# A minibinder for a Streptomyces nuclear transport factor 2 family protein

A helix-borne phenylalanine anchors this site on our target, a nuclear transport factor 2 family protein from Streptomyces. All structures and outcomes here are computed predictions, untested by experiment.

Target sequence: MDSTGTEGIQGRPATRGAKEVVLRYFDALVAGDRDAIRDSWAEEGSCWYGGDLPISGTWQGRDQVINGFLATAFAHLDPDREVGARVTNIFGEDEQVSVEWDSWGTGRTGRAYRQKNTAIFTVRNGAIVSMREYADTQHWERALVADRG

Starting binder, 67 residues: MSFADLSDDELDAEVAQLERMAARAARGERNGLAYYANPLATIPLELFPLTPEQRRRAEEAIEILNR

Predicted complex (target, then binder):
Amino acid sequence: MDSTGTEGIQGRPATRGAKEVVLRYFDALVAGDRDAIRDSWAEEGSCWYGGDLPISGTWQGRDQVINGFLATAFAHLDPDREVGARVTNIFGEDEQVSVEWDSWGTGRTGRAYRQKNTAIFTVRNGAIVSMREYADTQHWERALVADRG
Amino acid sequence: MSFADLSDDELDAEVAQLERMAARAARGERNGLAYYANPLATIPLELFPLTPEQRRRAEEAIEILNR
């Protein structure tokens, strides 16, 4: 059995796809590249966020992911202060990709937001068809949700 | 509350913020992820109850941000 034949079939990064799609998506987010962000998602794509927050639950369809989930989540941050994210771990098998990342900013509340996040993406035909995201929902609420008046 | 329910004062504030981001971007001071923290930069403008003048200002700012 020739080990080089196995590499020729399986070890070709340019043809493997799923991790590269997800990494490009994170790059597009960090760059604020609206067209690239939208093009990363399948038209029928969906996402889910855990917990019981304004952004929690299922967002079905690319428009709901972009105009609902992403837009609502980021609108809790102060756009006049630094907002950032950095992928800290990524691995995948077949169509599925697991990502860990740090994200940070300042809430419109004036409070610091410093989050560690994880999500599982499913990629098909070069686009994200689903994402399930988990984070410290207690911190999210304490940092980003205004106190009762 | 959905973005369609923003008050005129809230919309004025978001448009003014969008213009600040555009001015910084025109000077080379970009923070791309922060653009998403202003919903006018990410959601189609027709979904907001913008006045014609607010819409014009937002469209100009977005054009600069997209350069």

That phenylalanine, Phe74, forms a hydrophobic patch with the target's Leu29, Ile37 and Val83. The binder's second helix covers it, while the first faces the target's Asp80 and Arg108. Each mutant is compared with the working design, the best so far.

## Arginine 24 to lysine

If arginine 24 to lysine is engineered into the binder, the target is predicted to find it an essentially unchanged partner. Arg24 forms a salt bridge with the target's Asp80, whereas lysine makes no steady contact. The binder's Arg20 also pairs with Asp80, perhaps making this bridge dispensable. Arg24 stays.

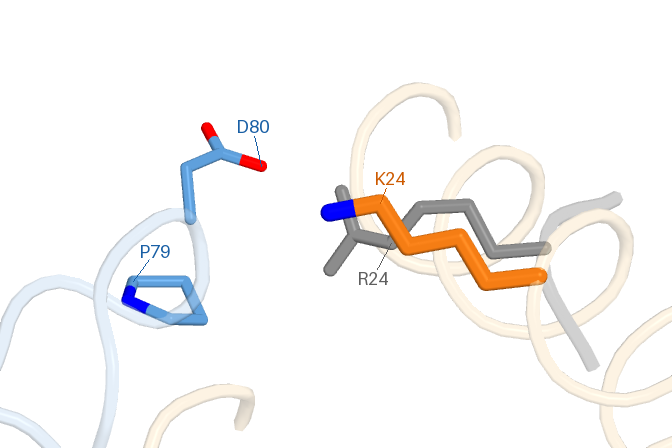
Arginine 24 to lysine near Pro79 and Asp80, with the old side chain gray, the new one orange and target residues blue. Dashes in these pictures mark polar contacts in a single prediction; some don't hold up in repeat predictions, and the text doesn't count them.

## Phenylalanine 3 to leucine, leucine 33 to isoleucine

With phenylalanine 3 to leucine and leucine 33 to isoleucine, predicted binding is looser. Loop residue 3 keeps the target's Ala71 but loses Ala75. Residue 33, in the second helix, trades the target's Ala85 for Val30, and the binder's Asn31 gains a hydrogen bond to the target's Val83 backbone. Neither swap can be blamed individually, and both are dropped.

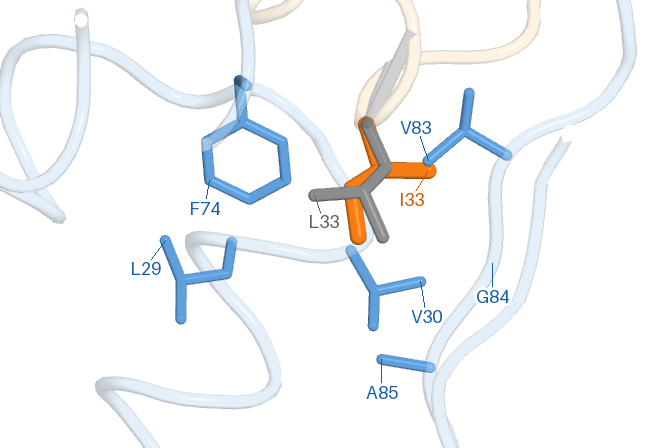
Leucine 33 to isoleucine among the target's Leu29, Val30, Phe74 and Val83.

## Asparagine 31 to tyrosine

Engineered into the working design, asparagine 31 to tyrosine loosens predicted binding. Asn31, in a loop, only grazes the target's Arg81, Glu82 and Val83. Tyrosine finds no steady contact, and the binder's Arg24 loses its salt bridge. The ring may suit this edge poorly, so Asn31 stays.

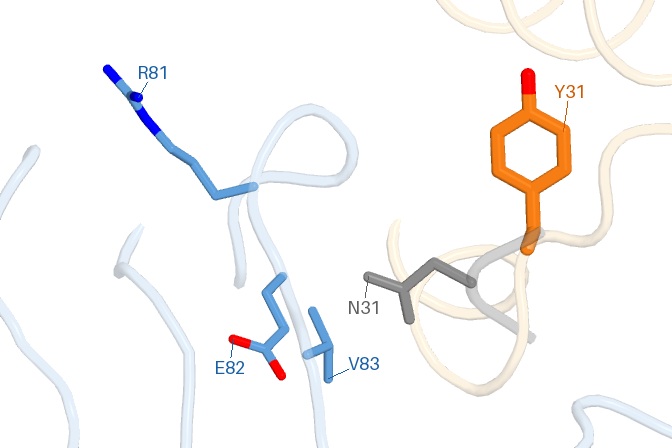
Asparagine 31 to tyrosine beside the target's Arg81, Glu82 and Val83.

## Phenylalanine 3 to histidine

For phenylalanine 3 to histidine, the computed verdict is detrimental. Phenylalanine rests on the target's Ala71 and Ala75, which histidine merely brushes. A polar ring is probably a poorer cover for these methyl groups, and the swap is discarded.

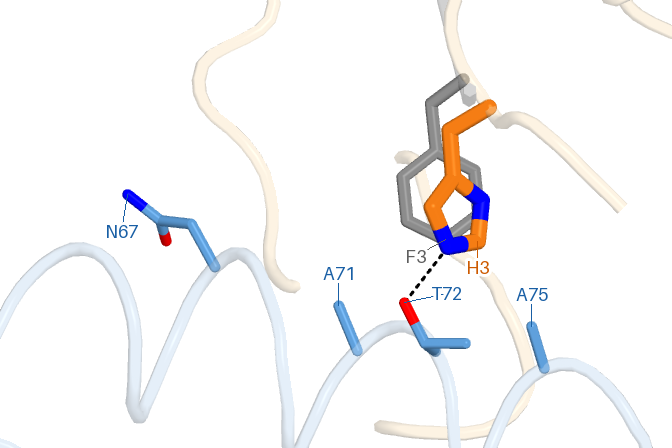
Phenylalanine 3 to histidine near the target's Ala71, Thr72 and Ala75.

## Glycine 32 to isoleucine

Given glycine 32 to isoleucine, the target is expected to find the binder a far looser partner. This second-helix glycine lies lightly against the target's Leu29 through Gly32. The mutant has no reliable docked arrangement, plausibly because a branched side chain has no room there. Glycine stays.

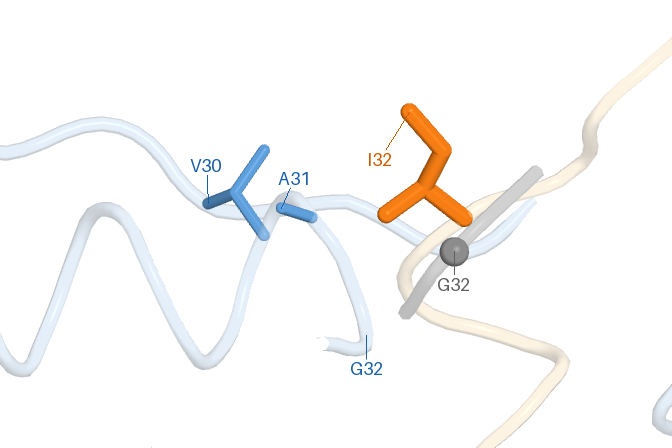
Glycine 32 to isoleucine facing the target's Val30, Ala31 and Gly32.

## Glutamate 14 to alanine

As for glutamate 14 to alanine, the mutant is predicted to bind more loosely. Glu14, on the first helix, forms a salt bridge with the target's Arg108. Short, uncharged alanine cannot replace it, which likely explains the loss. Glu14 stays.

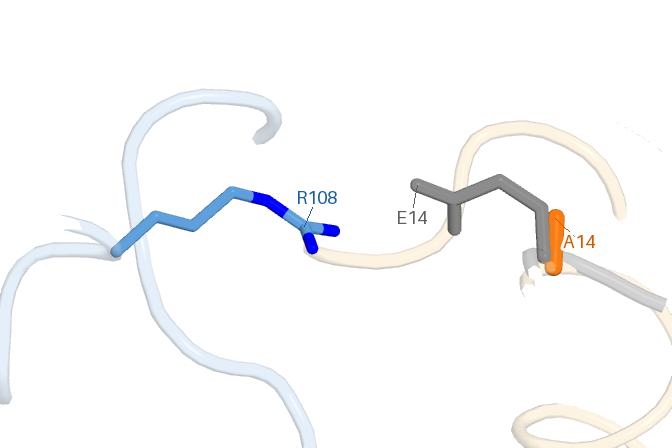
Glutamate 14 to alanine opposite the target's Arg108.

## Glutamine 17 to tyrosine, threonine 42 to histidine

Together, glutamine 17 to tyrosine and threonine 42 to histidine greatly loosen predicted binding. Gln17, on the first helix, lies against the target's Pro79 and hydrogen-bonds to Asp80. Loop residue Thr42 only skims the target's Arg34, Asn67 and Ala71. No trustworthy complex emerges to show which swap is responsible, and neither is kept.

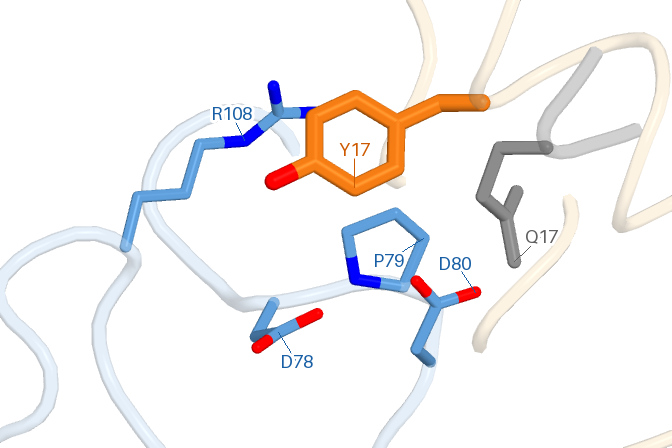
Glutamine 17 to tyrosine near the target's Pro79, Asp80 and Arg108.

## Glutamine 17 to tyrosine alone

For glutamine 17 to tyrosine alone, the computed verdict is severely detrimental. Again the binder finds no dependable placement, so this swap suffices for the collapse. A rigid ring probably cannot copy glutamine's fit along the target's Pro79 and Asp80. Gln17 stays.

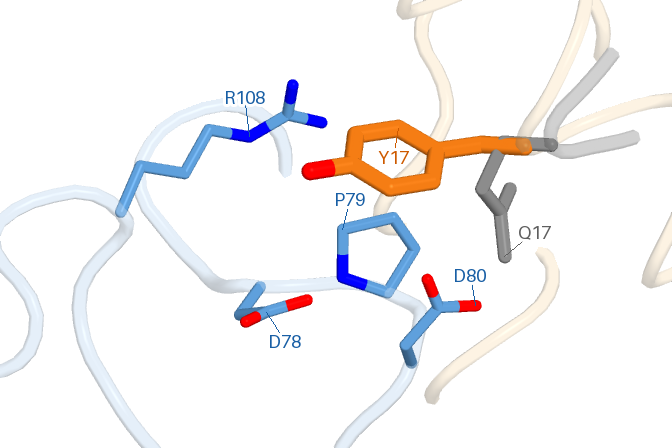
Glutamine 17 to tyrosine beside the target's Asp78, Pro79 and Asp80.

## Phenylalanine 3 to leucine, asparagine 66 to glutamine

If phenylalanine 3 to leucine and asparagine 66 to glutamine go in together, the target is predicted to gain a tighter partner. Leu3 again holds only the target's Ala71. In the third helix, Asn66 scarcely reaches the target's Arg34, but the longer glutamine leans on it and hydrogen-bonds to its backbone and that of the target's Gly32.

The binder's Asn31 also bonds to the target's Val83 backbone, and its Thr42 settles on Ala71. Glutamine's reach is an appealing explanation, but neither swap is tested alone. Both enter the working design.

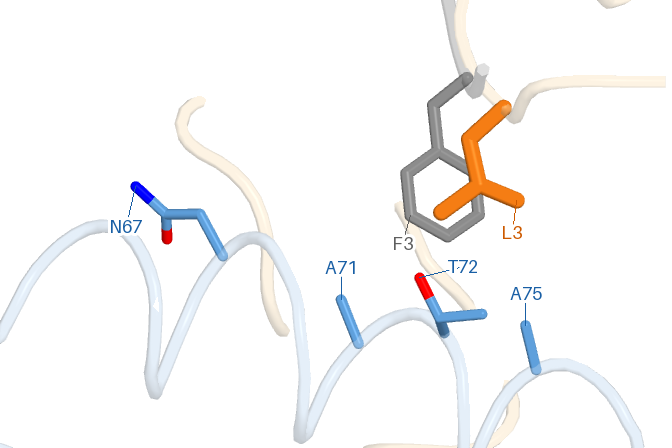
Phenylalanine 3 to leucine near the target's Ala71 and Ala75.

## Tyrosine 36 to leucine

With tyrosine 36 to leucine, modelled binding is tighter. Tyr36, in the second helix, contacts the target's Gly32, Ile37 and Phe74 and hydrogen-bonds to the Arg34 backbone. Leucine gives up that bond and Gly32 but reaches the target's Leu29. Aliphatic fit in this greasy patch seems to outweigh the hydroxyl. Leu36 is carried forward.

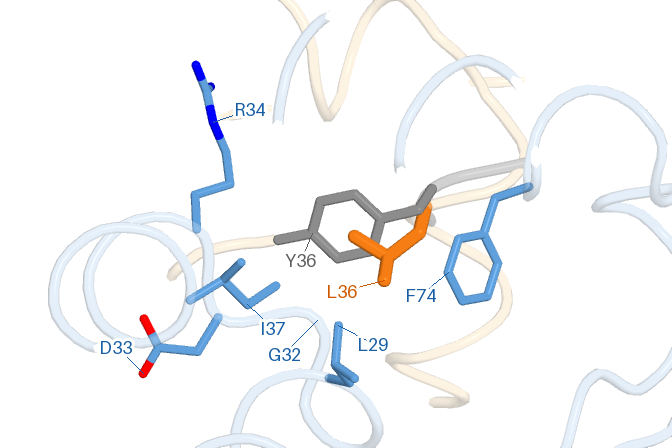
Tyrosine 36 to leucine among the target's Leu29, Ile37 and Phe74.

## Methionine 1 to phenylalanine

Engineered into the working design, methionine 1 to phenylalanine weakens predicted binding. The terminal methionine has no steady contact, while phenylalanine reaches the target's His76, and the binder's Pro39 gains Ala75. However, the binder's Asn31 loses its hydrogen bond, Leu33 loses the target's Ala85, and Leu36 loses Leu29. A peripheral gain apparently disturbs the center, so Met1 stays.

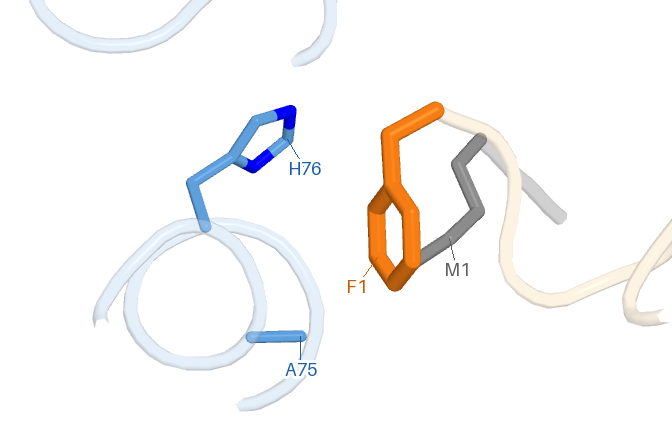
Methionine 1 to phenylalanine beside the target's Ala75 and His76.

## Alanine 41 to tryptophan

For alanine 41 to tryptophan, the computed verdict is beneficial. This loop residue already hydrogen-bonds through its backbone to the target's Arg34. Tryptophan keeps that bond, lays its ring on Arg34 and hydrogen-bonds to the target's Gly32 backbone. The binder's Gln66 loses its contacts with both, suggesting that the indole takes over the same job more effectively. Trp41 joins the working design.

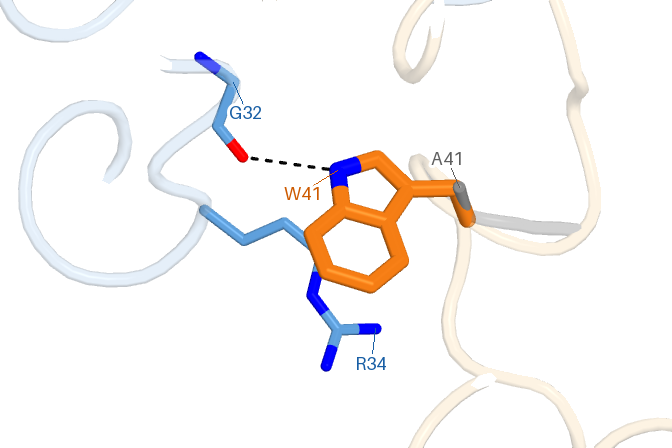
Alanine 41 to tryptophan against the target's Gly32 and Arg34.

## Glutamate 14 to isoleucine, leucine 36 to phenylalanine

Given glutamate 14 to isoleucine and leucine 36 to phenylalanine, the target is expected to find a looser partner. Ile14 forfeits the salt bridge to the target's Arg108, while Phe36 adds the target's Arg34 and Leu70. The binder's Ala37 gains Phe74 and its Thr42 gains Ile66, but Leu3 leaves Ala71. The lost bridge echoes the alanine mutant, though phenylalanine's own effect is unresolved. Both swaps are dropped.

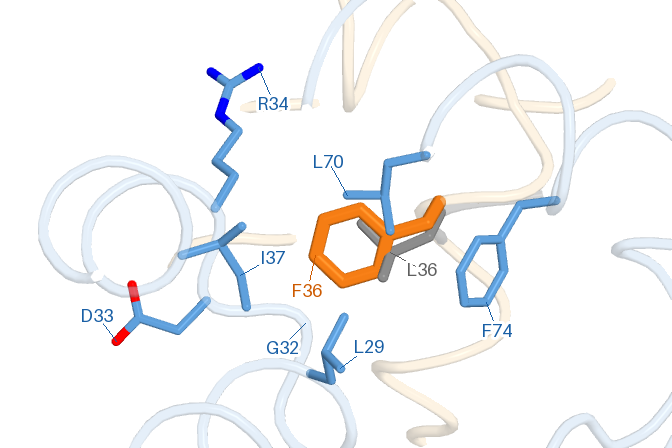
Leucine 36 to phenylalanine among the target's Leu29, Arg34, Ile37, Leu70 and Phe74.

## Leucine 33 to isoleucine alone

With leucine 33 to isoleucine alone, the mutant is predicted to bind much like the working design. Isoleucine loses the target's Ala85 but retains the other packing and the backbone-to-backbone hydrogen bond with Val30. Branching seems tolerated in this background, and Leu33 stays.

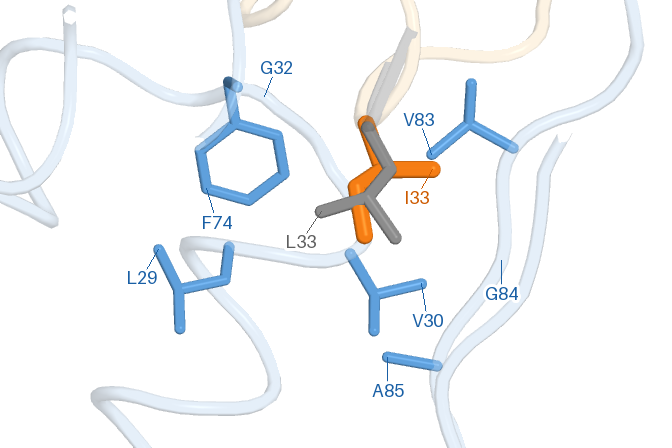
Leucine 33 to isoleucine near the target's Val30, Phe74, Val83 and Ala85.

## Leucine 33 to threonine

Engineered into the working design, leucine 33 to threonine roughly preserves predicted binding. Threonine loses the target's Leu29, Phe74 and Ala85, and the binder's Asn31 loses its hydrogen bond. It keeps the main-chain bond to the target's Val30 and adds a hydroxyl bond to that backbone, which may compensate. Leu33 is retained.

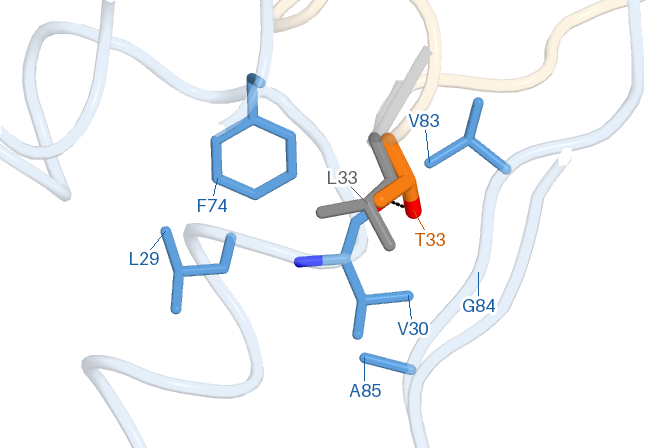
Leucine 33 to threonine beside the target's Val30, Val83 and Gly84.

## Alanine 34 to valine

For alanine 34 to valine, the computed verdict is inconsequential. Both side chains reach from the second helix to the target's Pro79 and Val83. The binder's Gln17 gains a hydrogen bond to the Pro79 backbone, without evident benefit. Ala34 stays.

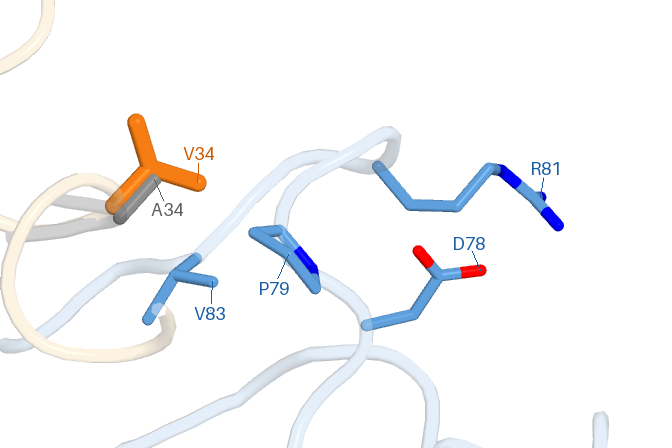
Alanine 34 to valine near the target's Pro79 and Val83.

## The resulting binder

The best design carries phenylalanine 3 to leucine, tyrosine 36 to leucine, alanine 41 to tryptophan and asparagine 66 to glutamine. It is predicted to bind far better than the start, with a confidently modelled interface.

Final sequence: MSLADLSDDELDAEVAQLERMAARAARGERNGLAYLANPLWTIPLELFPLTPEQRRRAEEAIEILQR

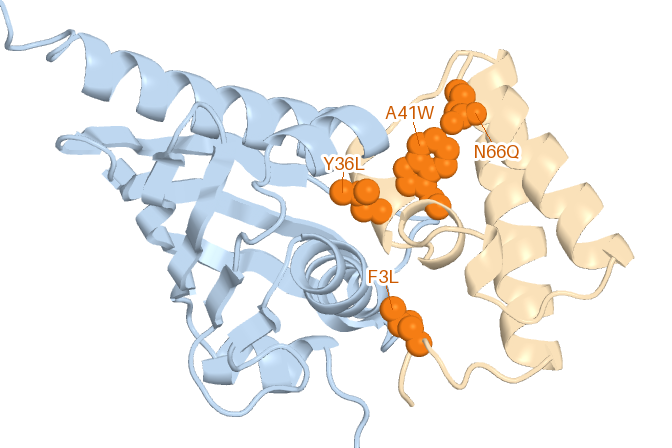
The final complex, with the target pale blue, the binder pale orange and side chains changed from the start as orange spheres.

## What this target wants

At the center, the predictions favor leucine over tyrosine at binder position 36, against the target's Leu29, Ile37 and Phe74, and glycine at binder position 32. Position 33 accepts leucine, isoleucine or threonine, all bonding through the backbone to the target's Val30. Position 34 accepts alanine or valine.

Around the rim, they favor tryptophan at 41 against the target's Arg34, glutamate at 14 for Arg108, glutamine at 17 for Pro79 and Asp80, and a nonpolar residue at 3 over Ala71 and Ala75. They argue against isoleucine at 32, tyrosine at 17 or 31, histidine at 3, phenylalanine at 1, and removing the charge at 14.